# Shaping a minibinder against a Spy/CpxP family chaperone

The target, a Spy/CpxP family protein refolding chaperone from Marinagarivorans algicola (possibly one domain of it): MNMKQASAAFLATTALSFGLAGFTTQAIAKPYMDSHDKAHQCENRKAKKANKHLKRMTKQLNLTEQQVAAIKAIYEEDRIERTIIQSHSKRNGLMALDPGAPDYQEQVEAIAAKRAKAVESHILRRAQTMTKIHELLTPEQQVLASQHKARRLERLDR

The starting binder, 64 residues long: SEDDDDEELFRDILRDALAEFLFHIGLSDDEIRFITQGDPDIFEAALRKNRGQVLDYAAPYLFY

Co-folded model of the target and the binder:
Amino acid sequence: MNMKQASAAFLATTALSFGLAGFTTQAIAKPYMDSHDKAHQCENRKAKKANKHLKRMTKQLNLTEQQVAAIKAIYEEDRIERTIIQSHSKRNGLMALDPGAPDYQEQVEAIAAKRAKAVESHILRRAQTMTKIHELLTPEQQVLASQHKARRLERLDR
Amino acid sequence: SEDDDDEELFRDILRDALAEFLFHIGLSDDEIRFITQGDPDIFEAALRKNRGQVLDYAAPYLFY
């Protein structure tokens, strides 16, 4: 489902991902023969997980239908962006390089920059998603969310 | 009242977050599967060693 006309630039990126795989008419994805079914199942599992989480949030925070729809859209936007960025193409590492090559240092710097940028971009998007959700909540719901967060953190530390 | 399904959900969210982080720092699909989908003790150790990054990666899906 297309989001908007802002998706023309987004479609170019998305089309690059889909065009590479050649199975855009299917559920999601592109084969990579062995991994086609796995990629499709992975996306379905992630979608089911997000829906399950949203149902839990609704009960715990007493979300309205309007809030649920807005949060669902925020999660879907996040899922689409992650899919575009996280191609399953093989990544070159240090061990694939020849230390004797004339451009070895440049290739090393490119790998390091790409990996650092991936982590940085992902955390920034997580923070944006957090802000979008937070701003949808009433002050009372924000207090409930803070309490659930504290309990979740306590359980994780045990 | 939360049940076993909620705990499984959060554990799966953490698993996906860890896998995404490991992918970004350069581990192969095979290494990620070994760490996240193999021996539970290995998975738990990886969560503890990468707690901050995993929580950052999972935050919108774990804390709301």

The site was mostly helical and rich in basic side chains. The binder's first helix ran past the target's Lys49, Arg56, Arg82, His122, Arg152 and Arg155. Its third helix and tail met a more hydrophobic surface that included the target's Met57, Ile123, Met130 and Ile133. All structures and effects described here came from computation, and none was measured by experiment.

## Along the binder's first helix

The first mutant, H24Q, was predicted to bind more weakly than the starting design. The binder's His24 had rested against the target's Ala118 and His122. Glutamine kept only His122, and the binder settled differently, perhaps because a flexible amide filled this spot less well than a ring.

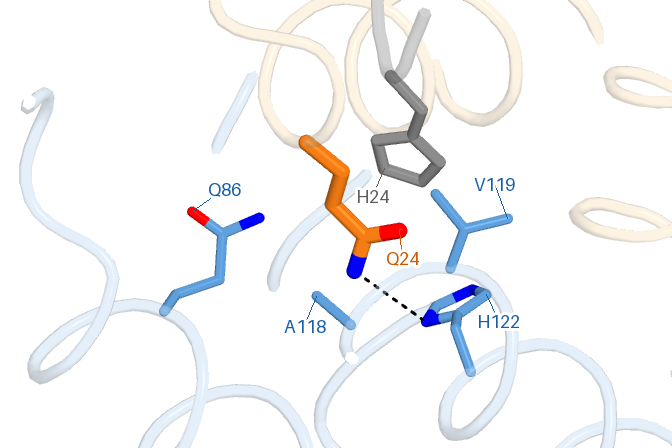
H24Q beside the target's Ala118 and His122, with the old side chain gray, the new one orange and target residues blue. Each close-up shows one of several predicted models, with close polar atoms joined by dashes; the description keeps to bonds found in a majority of the models.

Pairing E2Q with H24Q left predicted binding about level with the start. Gln24 again reached only the target's His122. The binder's Gln2 grazed Lys59, whereas Glu2 had no lasting partner, and its Glu7 leaned on Arg155. These small additions did not clearly explain why the pair fared better than H24Q alone.

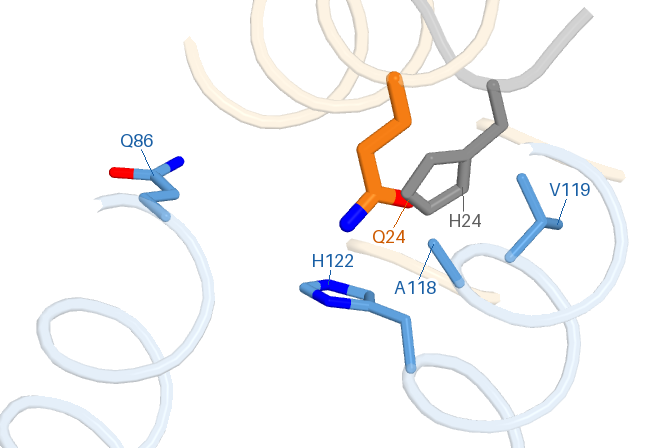
H24Q in the double mutant, near the target's Ala118 and His122.

L9F made no real difference to predicted binding. The binder's Leu9 had lain against the target's Lys52 and His53. Phenylalanine kept both and reached Arg56 as the binder repositioned, so there seemed to be room for a ring but no reward for it.

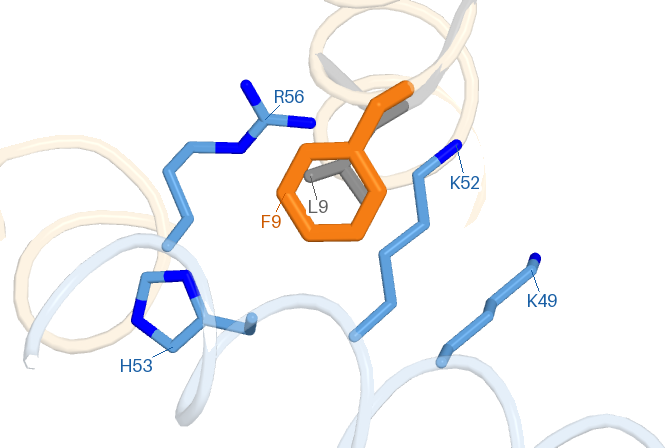
L9F by the target's Lys52, His53 and Arg56, with the old binder overlaid on the new pose.

With F21E, the binder was predicted to bind more weakly. Its Phe21 had only brushed the target's Val119, and glutamate found no partner. The binder moved, gaining hydrogen bonds to His122 and Arg115 but losing touch with Ala118 and Leu137. The ring may have mattered mainly for supporting the binder's own fold.

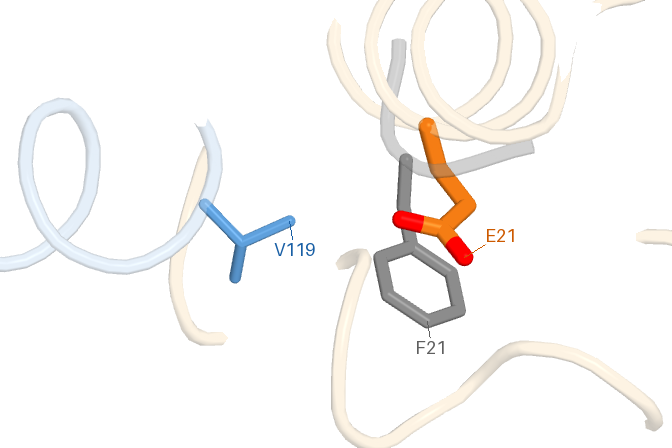
F21E and the target's Val119.

The D6A mutant was expected to bind about as tightly as the start. Alanine sat against the target's Arg56 as the binder's Asp6 had, although the overall placement changed. The carboxylate apparently contributed little in this design.

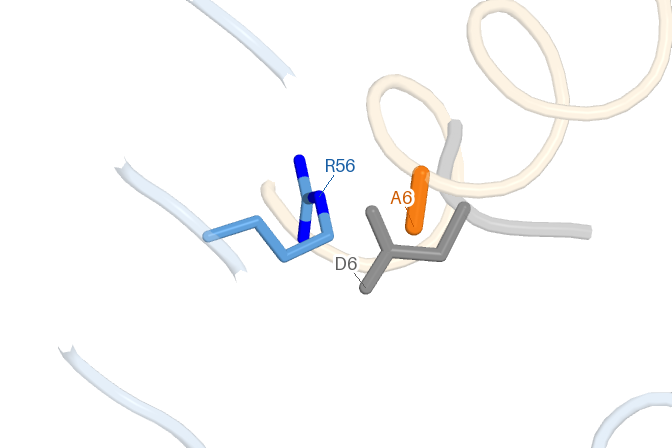
D6A next to the target's Arg56.

Together, L9Y and Y57M were predicted to weaken binding. The binder's Tyr9 hydrogen-bonded to the target's His53 but gave up Lys52. In the third helix, Met57 preserved Tyr57's contact with His122 and backbone hydrogen bond to Arg126, but lost Ile123. New salt bridges to Arg155 and Arg158 did not compensate, and neither swap could be blamed alone.

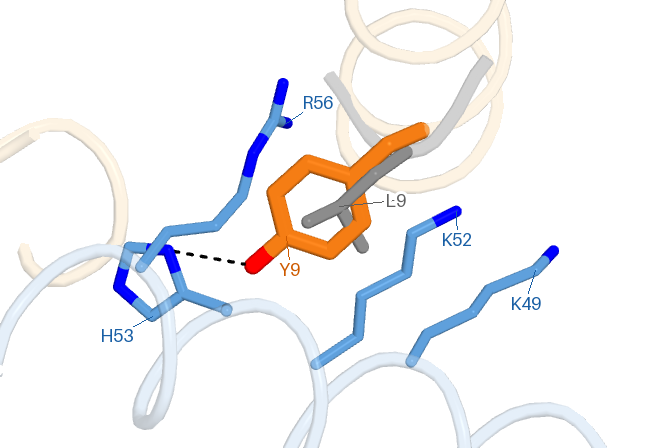
L9Y among the target's Lys49, Lys52, His53 and Arg56.

H24D was predicted to bind far more tightly and became the current lead. Aspartate kept the contact with the target's Ala118 and hydrogen-bonded to His122, which histidine had merely touched in the starting design. The binder's Asp56 also gained Ile123, and its Tyr61 gained Arg126. A short, negative hydrogen-bond acceptor probably suited this basic surface better than histidine or the longer, neutral glutamine.

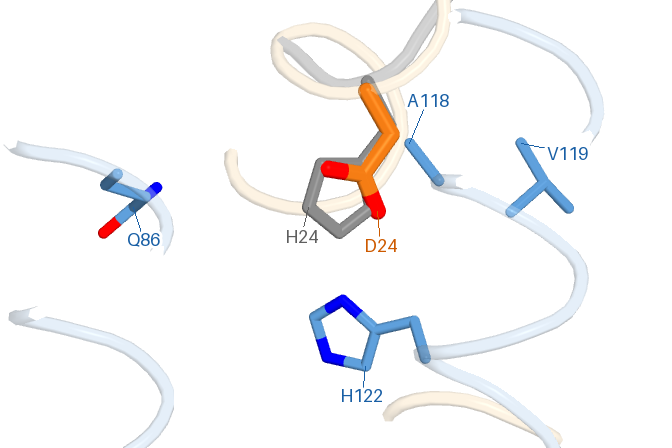
H24D with the target's Gln86, Ala118, Val119 and His122.

A mutant adding L9K and F23S was predicted to bind more weakly than the current lead. The binder's Leu9 had touched the target's Lys49, Lys52 and His53, but lysine kept only Lys52 and brought positive charge into a positive patch. Ser23 just skimmed Ser89, where Phe23 had covered Gln86, Ser89 and Arg91. Either change could have contributed.

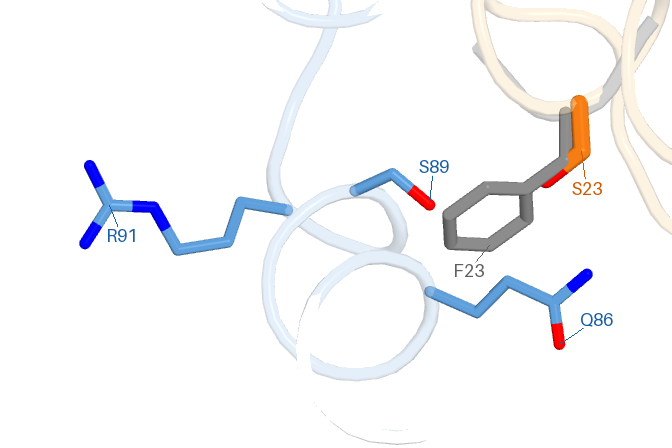
F23S facing the target's Gln86, Ser89 and Arg91.

## The arginine clusters and the Val119 patch

Tighter binding was predicted for F10D with Q53F, and both swaps joined Asp24 in the current lead. The binder's Phe10 had leaned on the target's Arg56 and Arg152, whereas aspartate formed salt bridges with both and with Arg155. Gln53 had made no lasting contact, but Phe53 lay against the target's Val119 and Ile123. Charge pairing and hydrophobic burial were both plausible causes, and this mutant could not separate them.

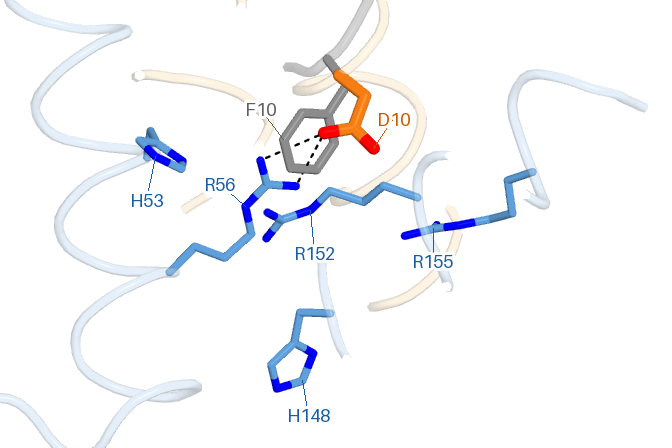
F10D amid the target's Arg56, Arg152 and Arg155.

D10M left predicted binding essentially unchanged, so the current lead kept Asp10. Methionine traded the salt bridges for nonpolar contact with the target's Arg152, Arg155 and Leu156, while the binder's Asp6 and Glu7 took up pairing with those arginines. Neighboring acids seemed able to stand in for Asp10.

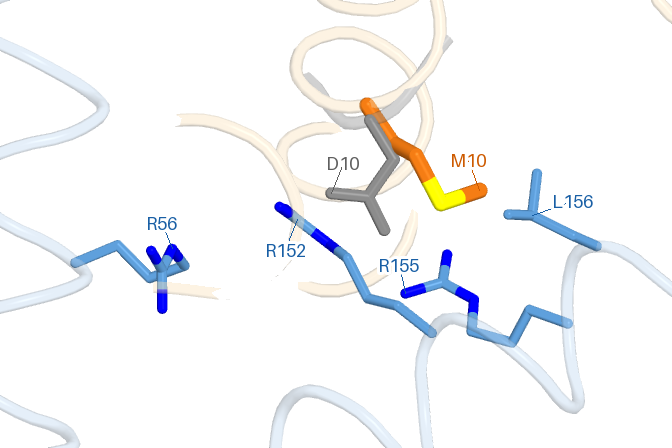
D10M near the target's Arg56, Arg152, Arg155 and Leu156.

Nor did I25V appreciably alter predicted binding. The binder's Ile25 had been in faint contact with the target's Arg115 and Val119. Valine made a backbone hydrogen bond to Arg115 instead, an interaction that needs no particular side chain.

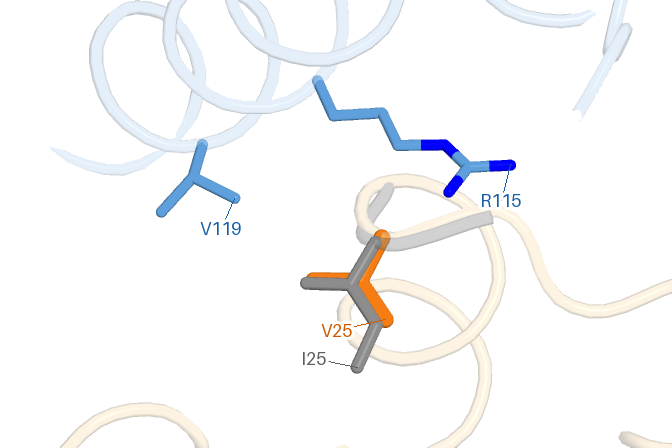
I25V beside the target's Arg115 and Val119.

The double mutant E20W and R51N was predicted to bind more weakly. The binder's Glu20 had hydrogen-bonded to the target's His122 and formed a salt bridge with Arg126. Tryptophan lay against Arg82, Gln86 and His122 but made neither bond. Asn51 lost Arg51's bridge to the target's Asp157, and the binder's Asp16 switched from Arg45 and Lys49 to Arg82. The loss of charge pairs was a likely cause.

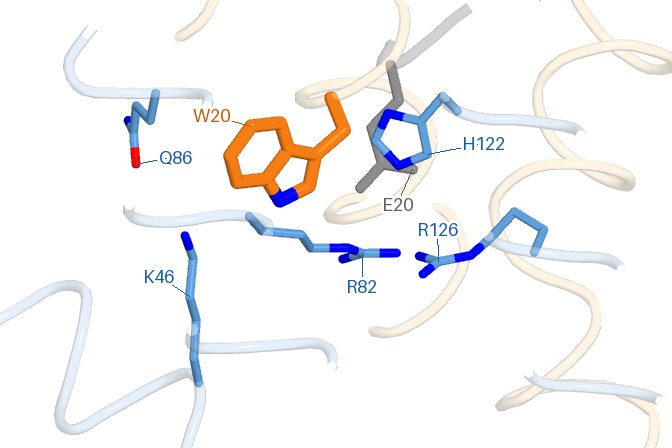
E20W with the target's Arg82, Gln86, His122 and Arg126.

For E7K, predicted binding stayed about the same. Lysine rested against the target's Arg155 as the binder's Glu7 had, despite approaching the like charge of Arg158. This position was perhaps exposed enough for water to screen the repulsion.

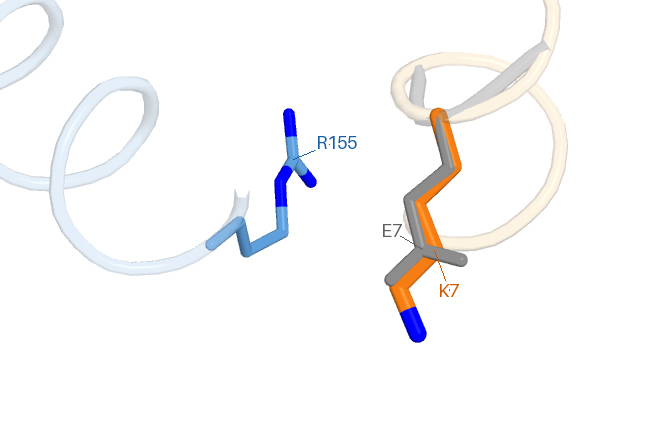
E7K by the target's Arg155, with the old binder overlaid on the new pose.

## The binder's tail and the surrounding surface

D6W combined with F63E was predicted to bind far more weakly. The binder's Asp6 had held the target's Arg56 through a salt bridge and a backbone hydrogen bond, while tryptophan only grazed Leu156. Phe63 had nestled against Met130, Lys149 and Leu153, but glutamate made only glancing contacts. The binder moved, and its Leu9 lost Lys52, His53 and Arg56. Putting a charge on a hydrophobic surface was probably costly, though the bulk of Trp6 may have shared the blame.

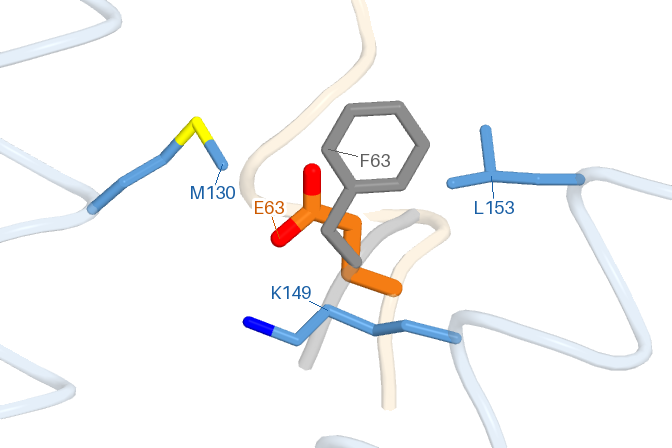
F63E with the target's Met130, Lys149 and Leu153.

The D3K mutant was predicted to bind much like the current lead. The binder's Asp3 had only skimmed the target's Arg155, and lysine had no regular partner, so little was at stake.

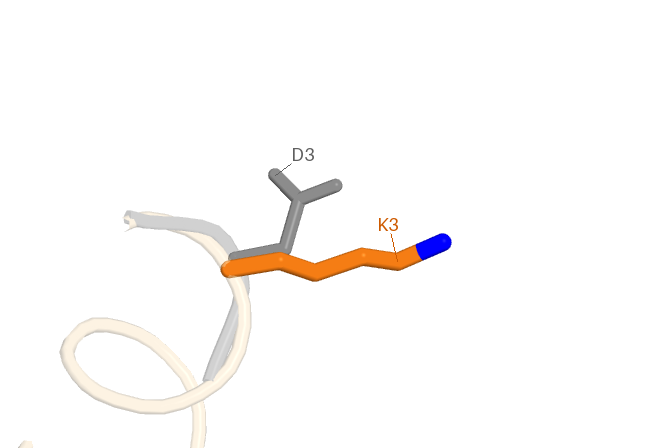
D3K, with no target residue near enough to be drawn.

R51L also produced no clear change in predicted binding. Leucine lost the salt bridge to the target's Asp157, while the binder's Asp6 gained one to Arg155. The Asp157 bridge thus seemed dispensable, pointing to E20W as the likelier cause of the weakening seen alongside R51N.

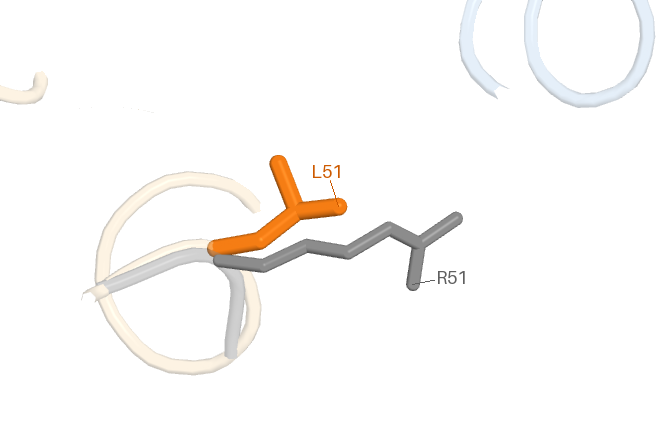
R51L, with the old binder overlaid on the new pose and no target residue near enough to be drawn.

With F23S and Y64F, predicted binding held about steady. The binder's Ser23 exchanged the ring's contacts for a backbone hydrogen bond to the target's His88. Phe64 lost Tyr64's hydrogen bond to His134 and its contact with Ala145, yet stayed against Met57, Met130, Ile133, His134 and Leu137. The hydroxyl appeared optional, and the tolerance of Ser23 here cast suspicion on L9K in the earlier pair.

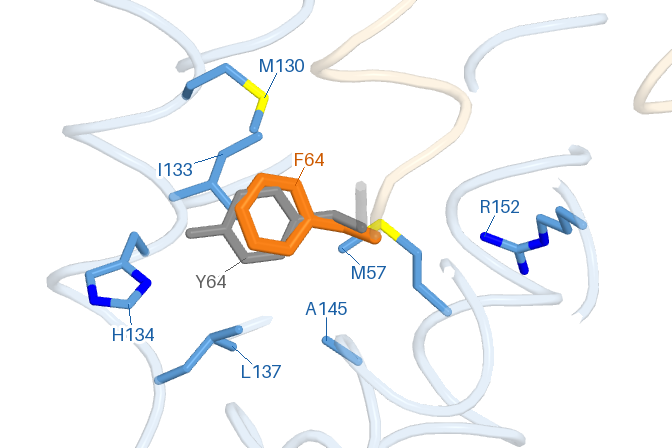
Y64F among the target's Met57, Met130, Ile133, His134 and Leu137.

Far weaker binding was predicted for D24Y. Tyrosine spread across the target's Ile85, Gln86, Ala118 and His122, but lost aspartate's charge and its hydrogen bond to His122. The binder's Asp12 and Asp16 also lost bonds to Lys49 and Arg45, respectively. Broader contact apparently could not replace a small, well-placed acid.

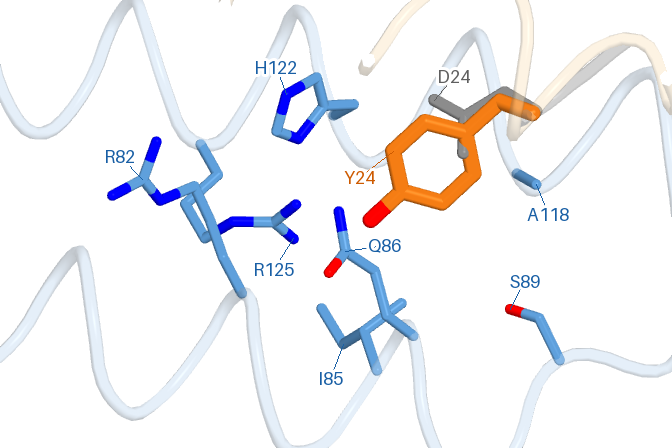
D24Y with the target's Ile85, Gln86, Ala118 and His122.

## What the site asked of a binder

The best design carried F10D, H24D and Q53F. It had a confidently modelled interface and was predicted to bind far more tightly than the start.

Its sequence: SEDDDDEELDRDILRDALAEFLFDIGLSDDEIRFITQGDPDIFEAALRKNRGFVLDYAAPYLFY

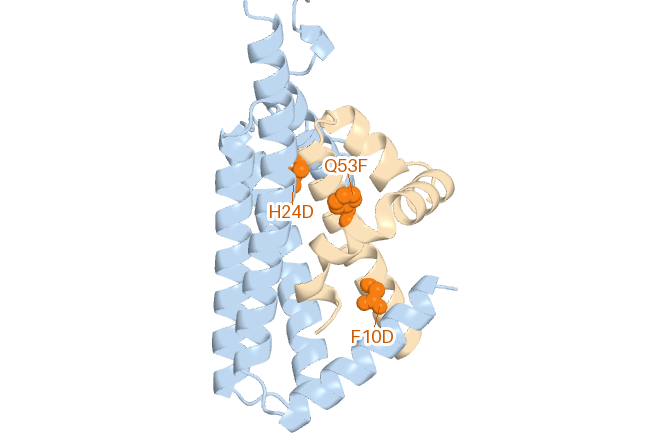
The final complex, with the target pale blue, the binder pale orange and side chains that differ from the start as orange spheres.

The predictions favored acids along the binder's first helix. The clearest case was Asp24 at the target's His122, where histidine and tyrosine fared much worse and glutamine gave no gain. Glu20 beside His122 and Arg126 also seemed worth keeping. Acids facing the target's Arg56, Arg152 and Arg155 appeared useful as a group, although binder positions 6, 7 and 10 each tolerated a nonacidic residue.

On the hydrophobic side, the favored design placed Phe53 against the target's Val119 and Ile123, Tyr57 against His122 and Ile123, and Phe63 and an aromatic residue at 64 around Met130. Support for these came from combined swaps, and the binder's Pro60 and Tyr61, though closely engaged, were never varied. Leucine or phenylalanine served at binder position 9, while positions 3, 25 and 51 accepted the swaps tried singly there.

The predictions argued against tyrosine at binder position 24 and glutamate at 21. Less certainly, since these came in pairs, they argued against tryptophan at 6 or 20, lysine or tyrosine at 9, methionine at 57 and an acid at 63.